A tryptophan sits on the strands of this site on a wheat (Triticum) dirigent protein, with valine, histidine and tyrosine side chains nearby and loops carrying acidic groups around them. We are fitting a helical minibinder of 69 residues against it. Every structure here is computer-generated, and every effect on binding is predicted from those structures rather than measured.

The target sequence: MANFQITPRAAFVESNELNFRSLYLFHTPLGSNQNQSGIIDSNVTTGLGAAVVNNWPICDGPSPGATVVARAQGLHIYAGNWQNTFSITFEVERFKGSTLQVMGISVEEGEWAIVGGTGQFAMATGVIYKKFHEQRSEGNIIELTIHGFCPMVHR

The starting binder: EEEVFERLLRAVRRGDLRAFQRLAIEHGVSSAFQPTVEEMLANGAPPEYAEEWLRALREAYGDRFFPSS

Backbone model:
Amino acid sequence: MANFQITPRAAFVESNELNFRSLYLFHTPLGSNQNQSGIIDSNVTTGLGAAVVNNWPICDGPSPGATVVARAQGLHIYAGNWQNTFSITFEVERFKGSTLQVMGISVEEGEWAIVGGTGQFAMATGVIYKKFHEQRSEGNIIELTIHGFCPMVHR
Amino acid sequence: EEEVFERLLRAVRRGDLRAFQRLAIEHGVSSAFQPTVEEMLANGAPPEYAEEWLRALREAYGDRFFPSS
């Protein structure tokens, strides 16, 4: 038997504030270390249905020897804008296996929205700020600032 | 293709994300790198870097830059 219980909560709920700074996302659409691939080039004049897959490392520094702390894994679909939907899967030991779920659209100065999370970041909400850092021959590096909140998980 | 490419360069040179997007979709530019170029423009890359990058993409992709044409 299904149970649909709804209980009012207090005006505030204890939460952790996430402030992850100095993270560097590596876009590499060219070369042997390609981490982004077009999977559908739409044949319709509107471009609808064009699709790209990404597996972008997020590192603790902008140098090639920096440590991968997470990966942004997901899709871009052209829907009148490039809609992106991906998971940030953490690999650093402290958060290993926990995820942030992200959605966004490629617009000028657009943030990425944190629309959920798993593990240590269950029920996360927030925003990811992006800033161009460096252009390289095979791609570029974007600096990320993650600002979010998630309920404290007890027990 | 040269005329379209010059229009893409002008859009990128002026930082016009929307113009770049419209031209790239209309003329069948490879989807493989379109979001990366758009993120550069969206996140404050200097226009000269975006222009330089677009030229590098054209050279690296060759015929695959306009895969349908």
């Amino acid at each position: 038997m299904a149970n649909f219980q709804i209980t009012p909560r207090a005006a505030f709920v204890e939460s952790n504030e996430l402030n992850f700074r100095s993270l560097y996302l590596f876009h590499t659409p060219l070369g042997s270390n390609q981490n982004q691939s077009g999977i559908i080039d739409s044949n319709v004049t509107t471009g609808l249905g064009a699709a790209v897959v990404n597996n972008w490392p997020i590192c603790d520094g902008p140098s090639p020897g920096a440590t991968v702390v997470a990966r942004a894994q997901g899709l871009h679909i052209y829907a009148g804008n490039w809609q992106n939907t991906f998971s940030i899967t953490f690999e650093v030991e402290r958060f290993k296996g926990s995820t942030l779920q992200v959605m966004g659209i490629s617009v000028e100065e657009g943030e990425w929205a944190i629309v959920g999370g798993t593990g240590q970041f269950a029920m996360a909400t927030g925003v990811i700020y992006k800033k161009f850092h460096e252009q390289r021959s095979e791609g570029n590096i974007i600096e990320l600032t993650i600002h979010g909140f998630c309920p404290m998980v007890h027990r | 293709e040269e005329e379209v490419f010059e229009r893409l360069l002008r859009a990128v040179r002026r930082g016009d994300l929307r113009a770049f997007q419209r031209l790239a979709i209309e003329h069948g530019v490879s989807s493989a790198f379109q979001p990366t170029v758009e993120e550069m423009l969206a996140n404050g890359a200097p226009p000269e870097y975006a222009e330089e990058w677009l030229r590098a993409l054209r050279e690296a992709y060759g015929d695959r830059f306009f895969p349908s044409s």

Binder helix 3 runs through the middle of the site, setting P35 against that tryptophan, target W82. Helix 2 reaches target Y78 and V107, the loop after helix 3 covers target F132, and helix 4 lies along target L30.

The first candidate combines L17→F, P35→R and E39→L, and probably leaves the binder holding the modelled target less tightly. The original residues met, respectively, target V107, the patch around target W82, and target K130 through a salt bridge. Leucine cannot keep that bridge, and arginine may be costly to bury, but without a reliable placement we cannot assign blame. The start remains the running best.

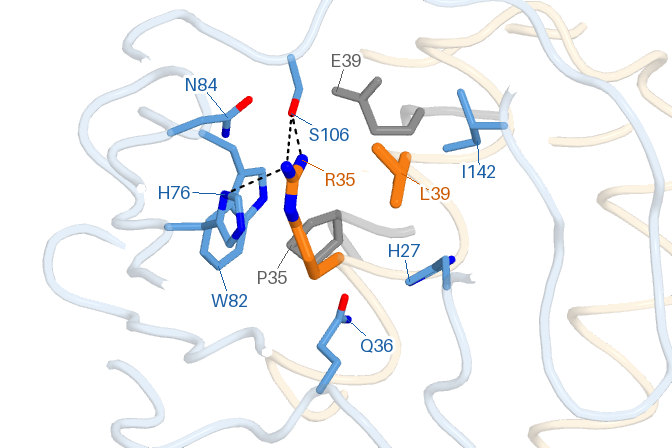
P35→R and E39→L near target H27, H76 and W82, with old side chains gray, new ones orange and target residues blue. These views use one predicted model apiece and draw its polar contacts as dashes; the text counts only contacts that most of the models share.

A45→E, applied to the start, yields a looser predicted binder and is dropped. This loop alanine rests on target F132. The new complex is too uncertain to read, though a longer, charged side chain plausibly fits poorly against that ring.

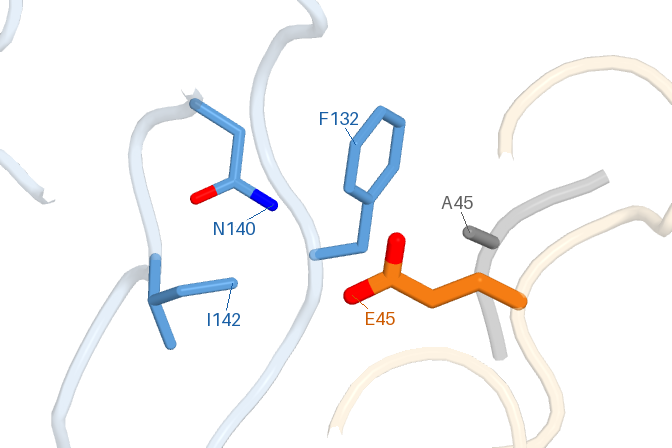
A45→E beside target F132, N140 and I142.

The P35→F variant is predicted to be far better able to bind. Phenylalanine keeps the proline's contacts with target V52, H76 and W82 and also reaches target W56. Binder E38 settles against target W82, while hydrogen bonds from binder A32 and Q34 disappear. My reading is that the ring fills an aromatic hollow that proline left partly empty, and removing a proline may also help helix 3. This becomes the running best.

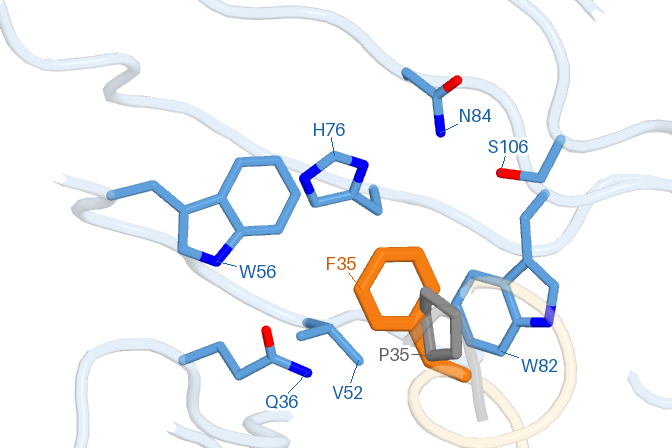
P35→F among target V52, W56, H76 and W82.

I25→F, in helix 2, is expected to loosen the hold. The ring meets the same target residues as isoleucine, T46, G47 and Y78, while binder Q34 loses its contact with target W82. The added bulk seems to find no new partner, and isoleucine stays.

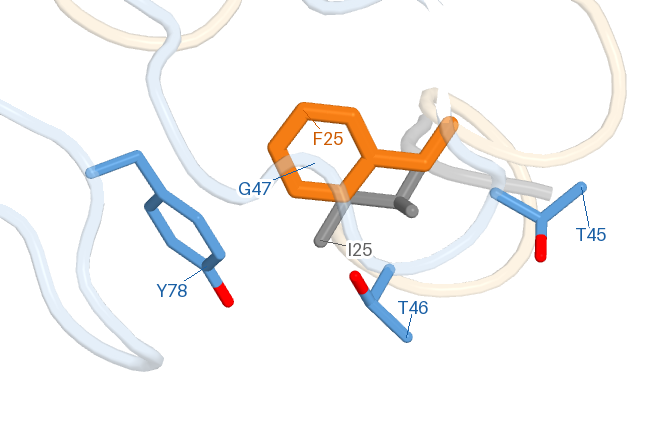
I25→F beside target T46, G47 and Y78.

A45→L yields a much looser binder in the calculation and is discarded. Where alanine lay against target F132, leucine gives no dependable arrangement. Since both a charged and a greasy replacement lose, I suspect this loop position is short of room.

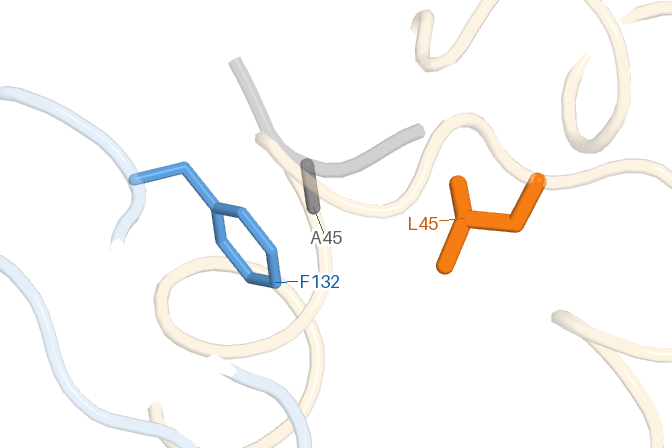
A45→L laid onto the earlier design's pose, next to target F132.

The L17→R variant is predicted to be better able to bind. Leucine, in helix 2, only grazed target E108. Arginine lies against it, forms a salt bridge with it and hydrogen bonds to the backbone of target S106. A long cationic side chain appears to suit this acidic loop, and the edit joins the running best.

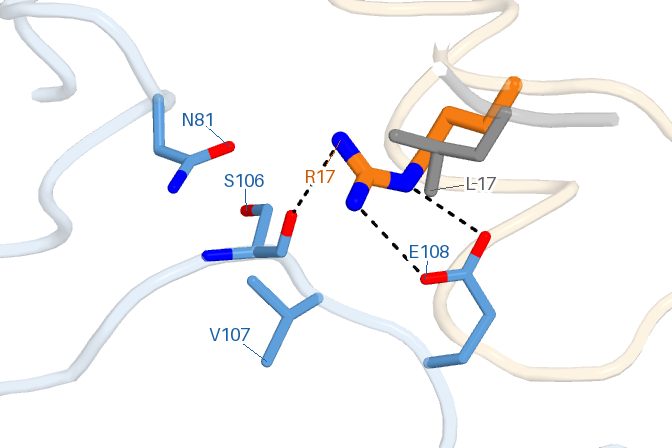
L17→R beside target S106, V107 and E108.

Together, R17→N, M40→N and W53→V probably leave the binder much less tightly bound in the model. Binder N17 has no lasting contact to replace the salt bridge. In helix 4, valine just brushes target Q135, where tryptophan spread from target P29 and L30 across to G139. Binder N40 does gain a hydrogen bond to target N140, apparently too little compensation. The effects cannot be separated, and none of the edits is kept.

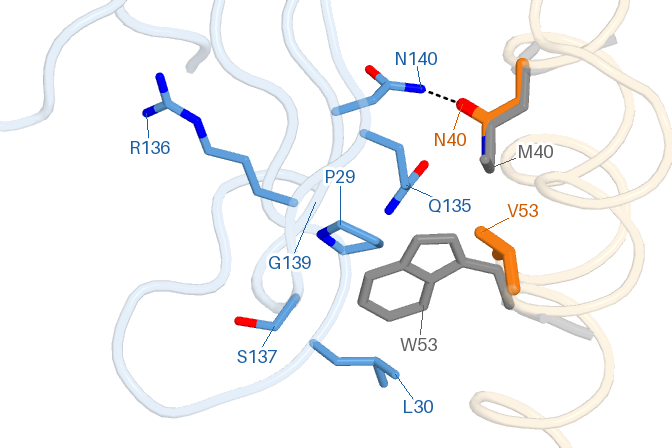
W53→V and M40→N near target P29, L30, Q135 and N140.

Applying R17→L, Q34→A and N43→S yields a far looser predicted binder, also set aside. Leucine touches target V107 and E108 but cannot pair charges, and alanine hardly reaches target W82. Serine keeps the backbone hydrogen bond with target F132 but gives up asparagine's contacts with target K130 and I142. Any of these losses could contribute.

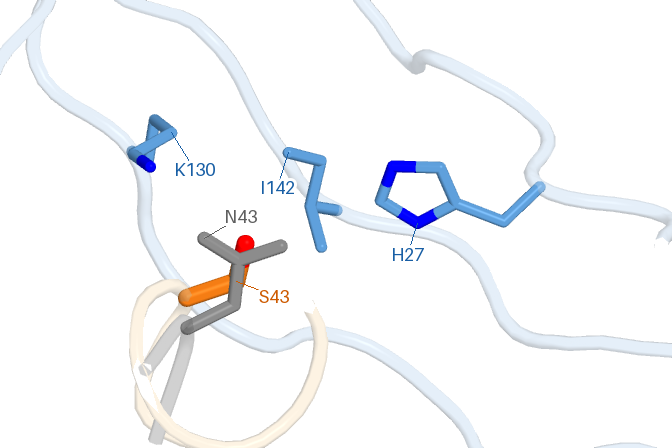
N43→S near target H27, K130 and I142.

The Y49→A variant is computed to be less able to bind. This helix 4 tyrosine leans on target F132 and Q135, and alanine retains only Q135. A new hydrogen bond from binder W53 to that glutamine seems not to repay the lost aromatic contact, so tyrosine stays.

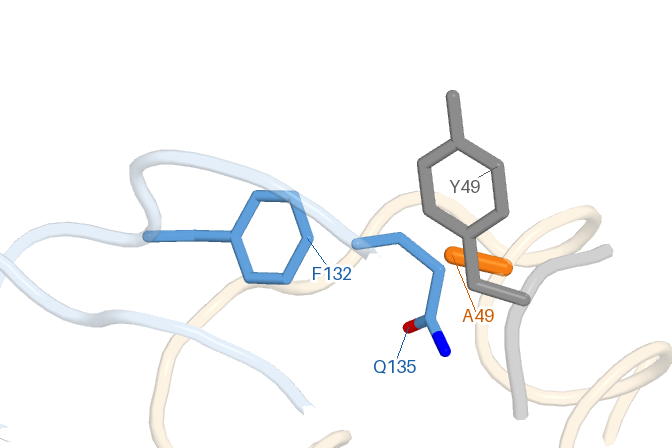
Y49→A beside target F132 and Q135.

T36→A, E38→D and N43→E, all in helix 3, are expected to leave binding about as tight. The old hydrogen bonds from these positions to target Q36, W82, K130 and F132 go, but binder E43 finds target H27 and binder Q21 bonds to target W82. It looks like an even trade of polar contacts, and the running best is unchanged.

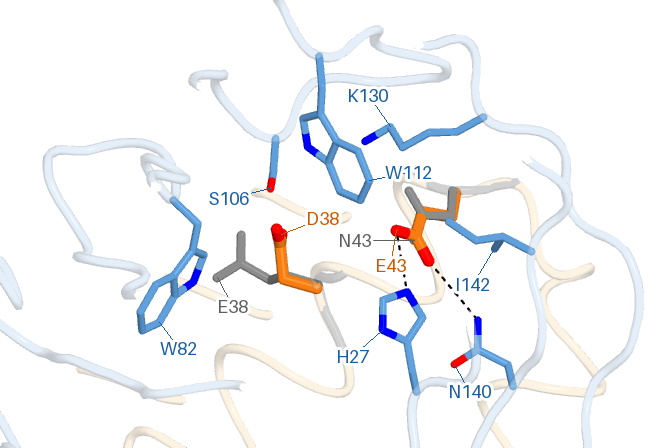
N43→E and E38→D near target H27, W82, K130 and I142.

R18→I, F35→W and L57→M together yield a much looser binder by prediction, and are dropped. Previously the arginine skimmed target N81, the phenylalanine occupied the aromatic hollow and the leucine rested on target L30. Tryptophan may overfill the hollow, but this candidate cannot be placed reliably and the other edits may share the cost.

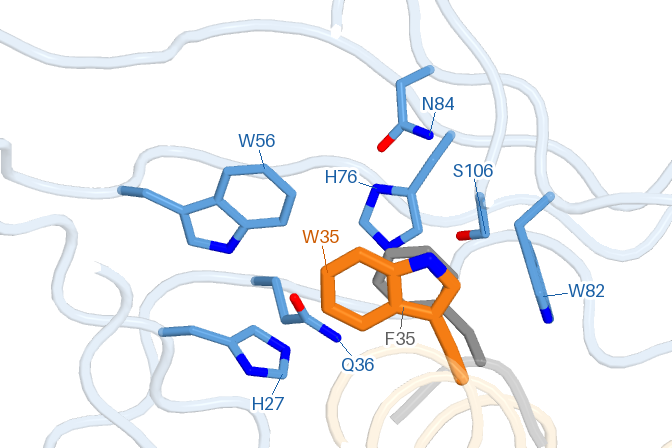
F35→W among target W56, H76 and W82.

The variant with R17→Q, F35→R and G44→I is modelled as far less able to bind. It removes the charge facing target E108, puts a charge in the hollow and enlarges a loop glycine near target F132. Each is a plausible liability, with no trustworthy complex to decide among them. The running best stands.

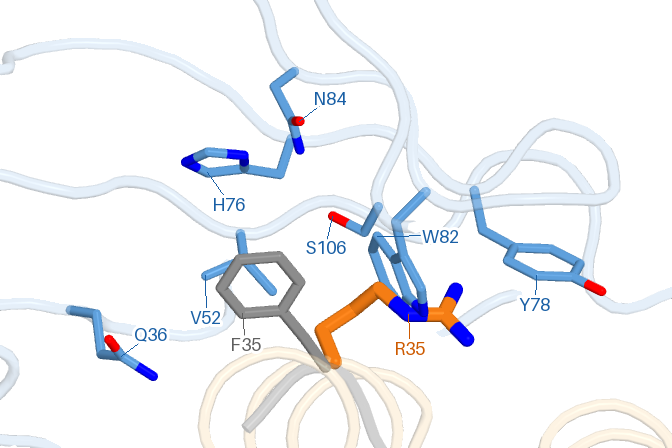
F35→R laid onto the earlier design's pose, among target V52, H76 and W82.

Probably, S31→A leaves predicted binding about as tight. In helix 3, the serine's side-chain hydrogen bond to target D41 goes, but the backbone bond survives and alanine touches target A50. The hydroxyl seems dispensable, though the edit is not carried forward.

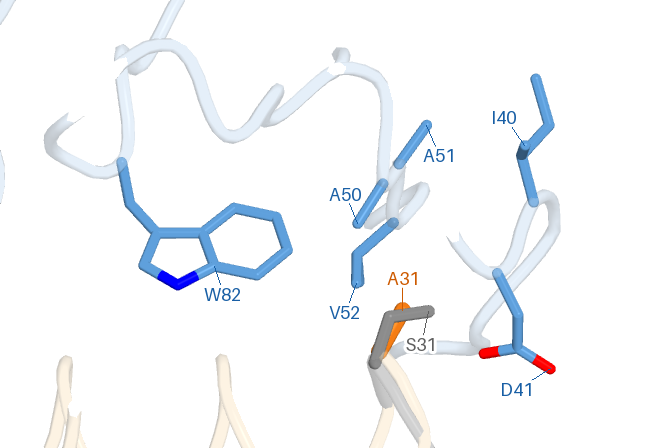
S31→A near target I40, D41 and A50.

Q21→E, A32→Q and W53→Q, applied together, yield a tighter computed binder and the new running best. Glutamate keeps the contact and hydrogen bond with target Y78, binder Q32 now rests on target S37, and binder Q53 only skims the surface tryptophan covered. Elsewhere, binder S31 gains a hydrogen bond to the backbone of target A51, and binder Y61 one to target Q34. A small reseating may explain the gain, but no single edit can claim it.

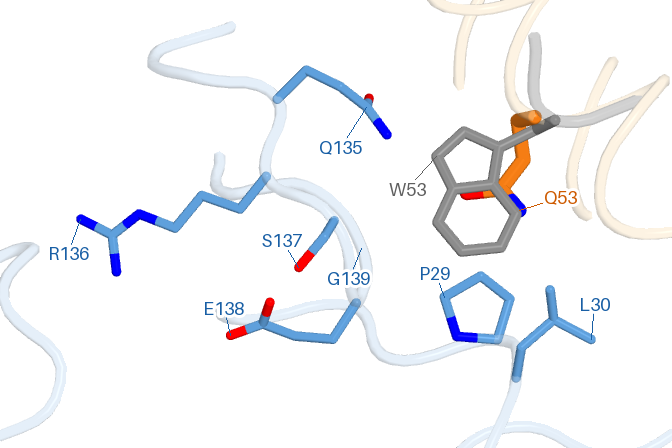
W53→Q near target P29, L30, Q135 and G139.

The S68→H variant is predicted to be about as able to bind. Serine in the binder's tail had no persistent partner, and histidine merely brushes target D41 and S42, presumably too lightly to matter. Serine stays.

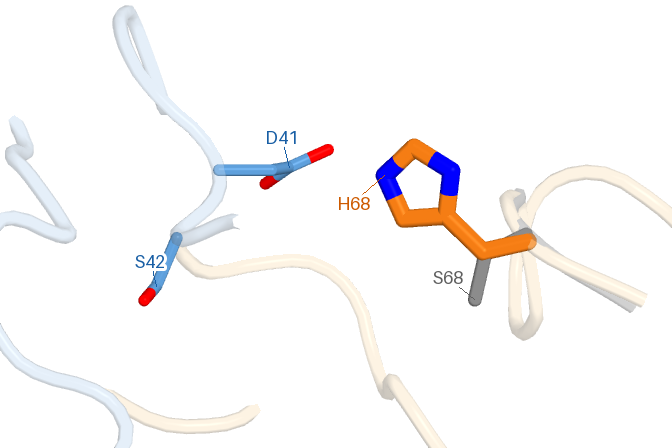
S68→H beside target D41 and S42.

Y49→A, tried on the present running best, is expected to leave binding about as tight. This time alanine keeps contact with both target F132 and Q135, while binder Q53 bonds to target Q135 and binder M40 meets target N140. The ring's value apparently depends on its surroundings. The edit is not adopted.

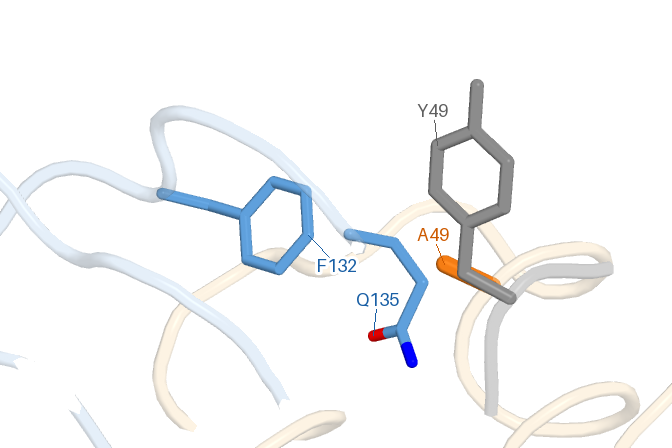
Y49→A with target F132 and Q135.

A56→R, in helix 4, yields a binder modelled as roughly equivalent to the running best, and is not kept. Alanine scarcely met target L30, whereas arginine lies on target S137 and bonds to its backbone. Binder A42 meanwhile loses a backbone hydrogen bond with target E109, which may cancel the benefit.

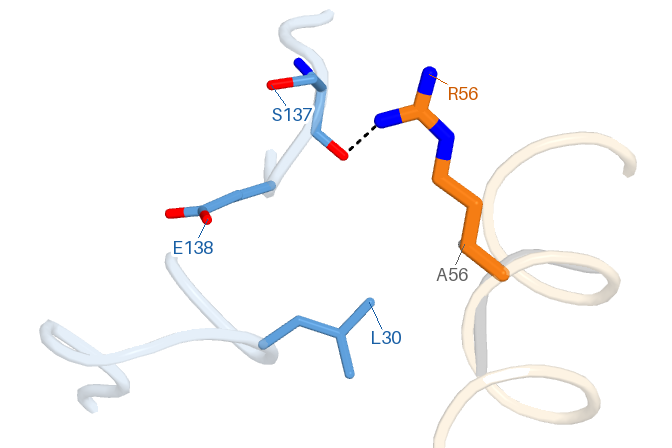
A56→R near target L30, S137 and E138.

The best design overall carries L17→R, Q21→E, A32→Q, P35→F and W53→Q. It is predicted to bind far better than the start, with a confidently modelled interface.

Its sequence: EEEVFERLLRAVRRGDRRAFERLAIEHGVSSQFQFTVEEMLANGAPPEYAEEQLRALREAYGDRFFPSS

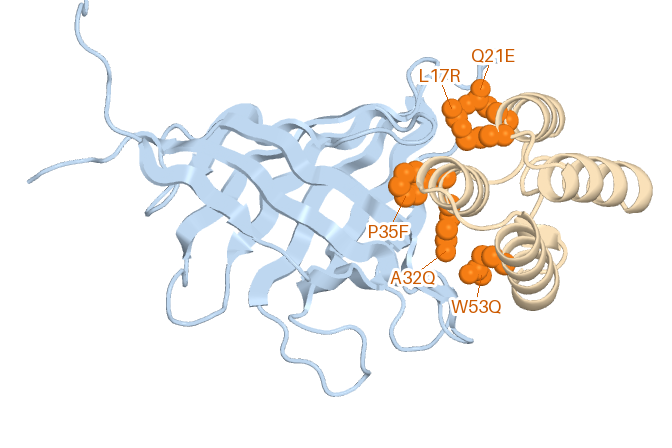
The whole final complex, target pale blue and binder pale orange, with side chains that differ from the start as orange spheres.

For this target, the predictions favor above all a phenylalanine at binder position 35, seated among target V52, W56, H76 and W82, and then an arginine at 17 facing target E108. Around these they favor keeping isoleucine at 25 against target Y78 and a small alanine at 45 against target F132. Binder E21, Q32 and Q53 are supported only as a set. Binder positions 31, 56 and 68 tolerate the edits tried, as do 36, 38 and 43 when changed together, while the need for tyrosine at 49 depends on context. The predictions argue against extra bulk at 25 or 45 and, on the weaker evidence of combined edits, against arginine or tryptophan at 35 and against giving up the positive charge at 17.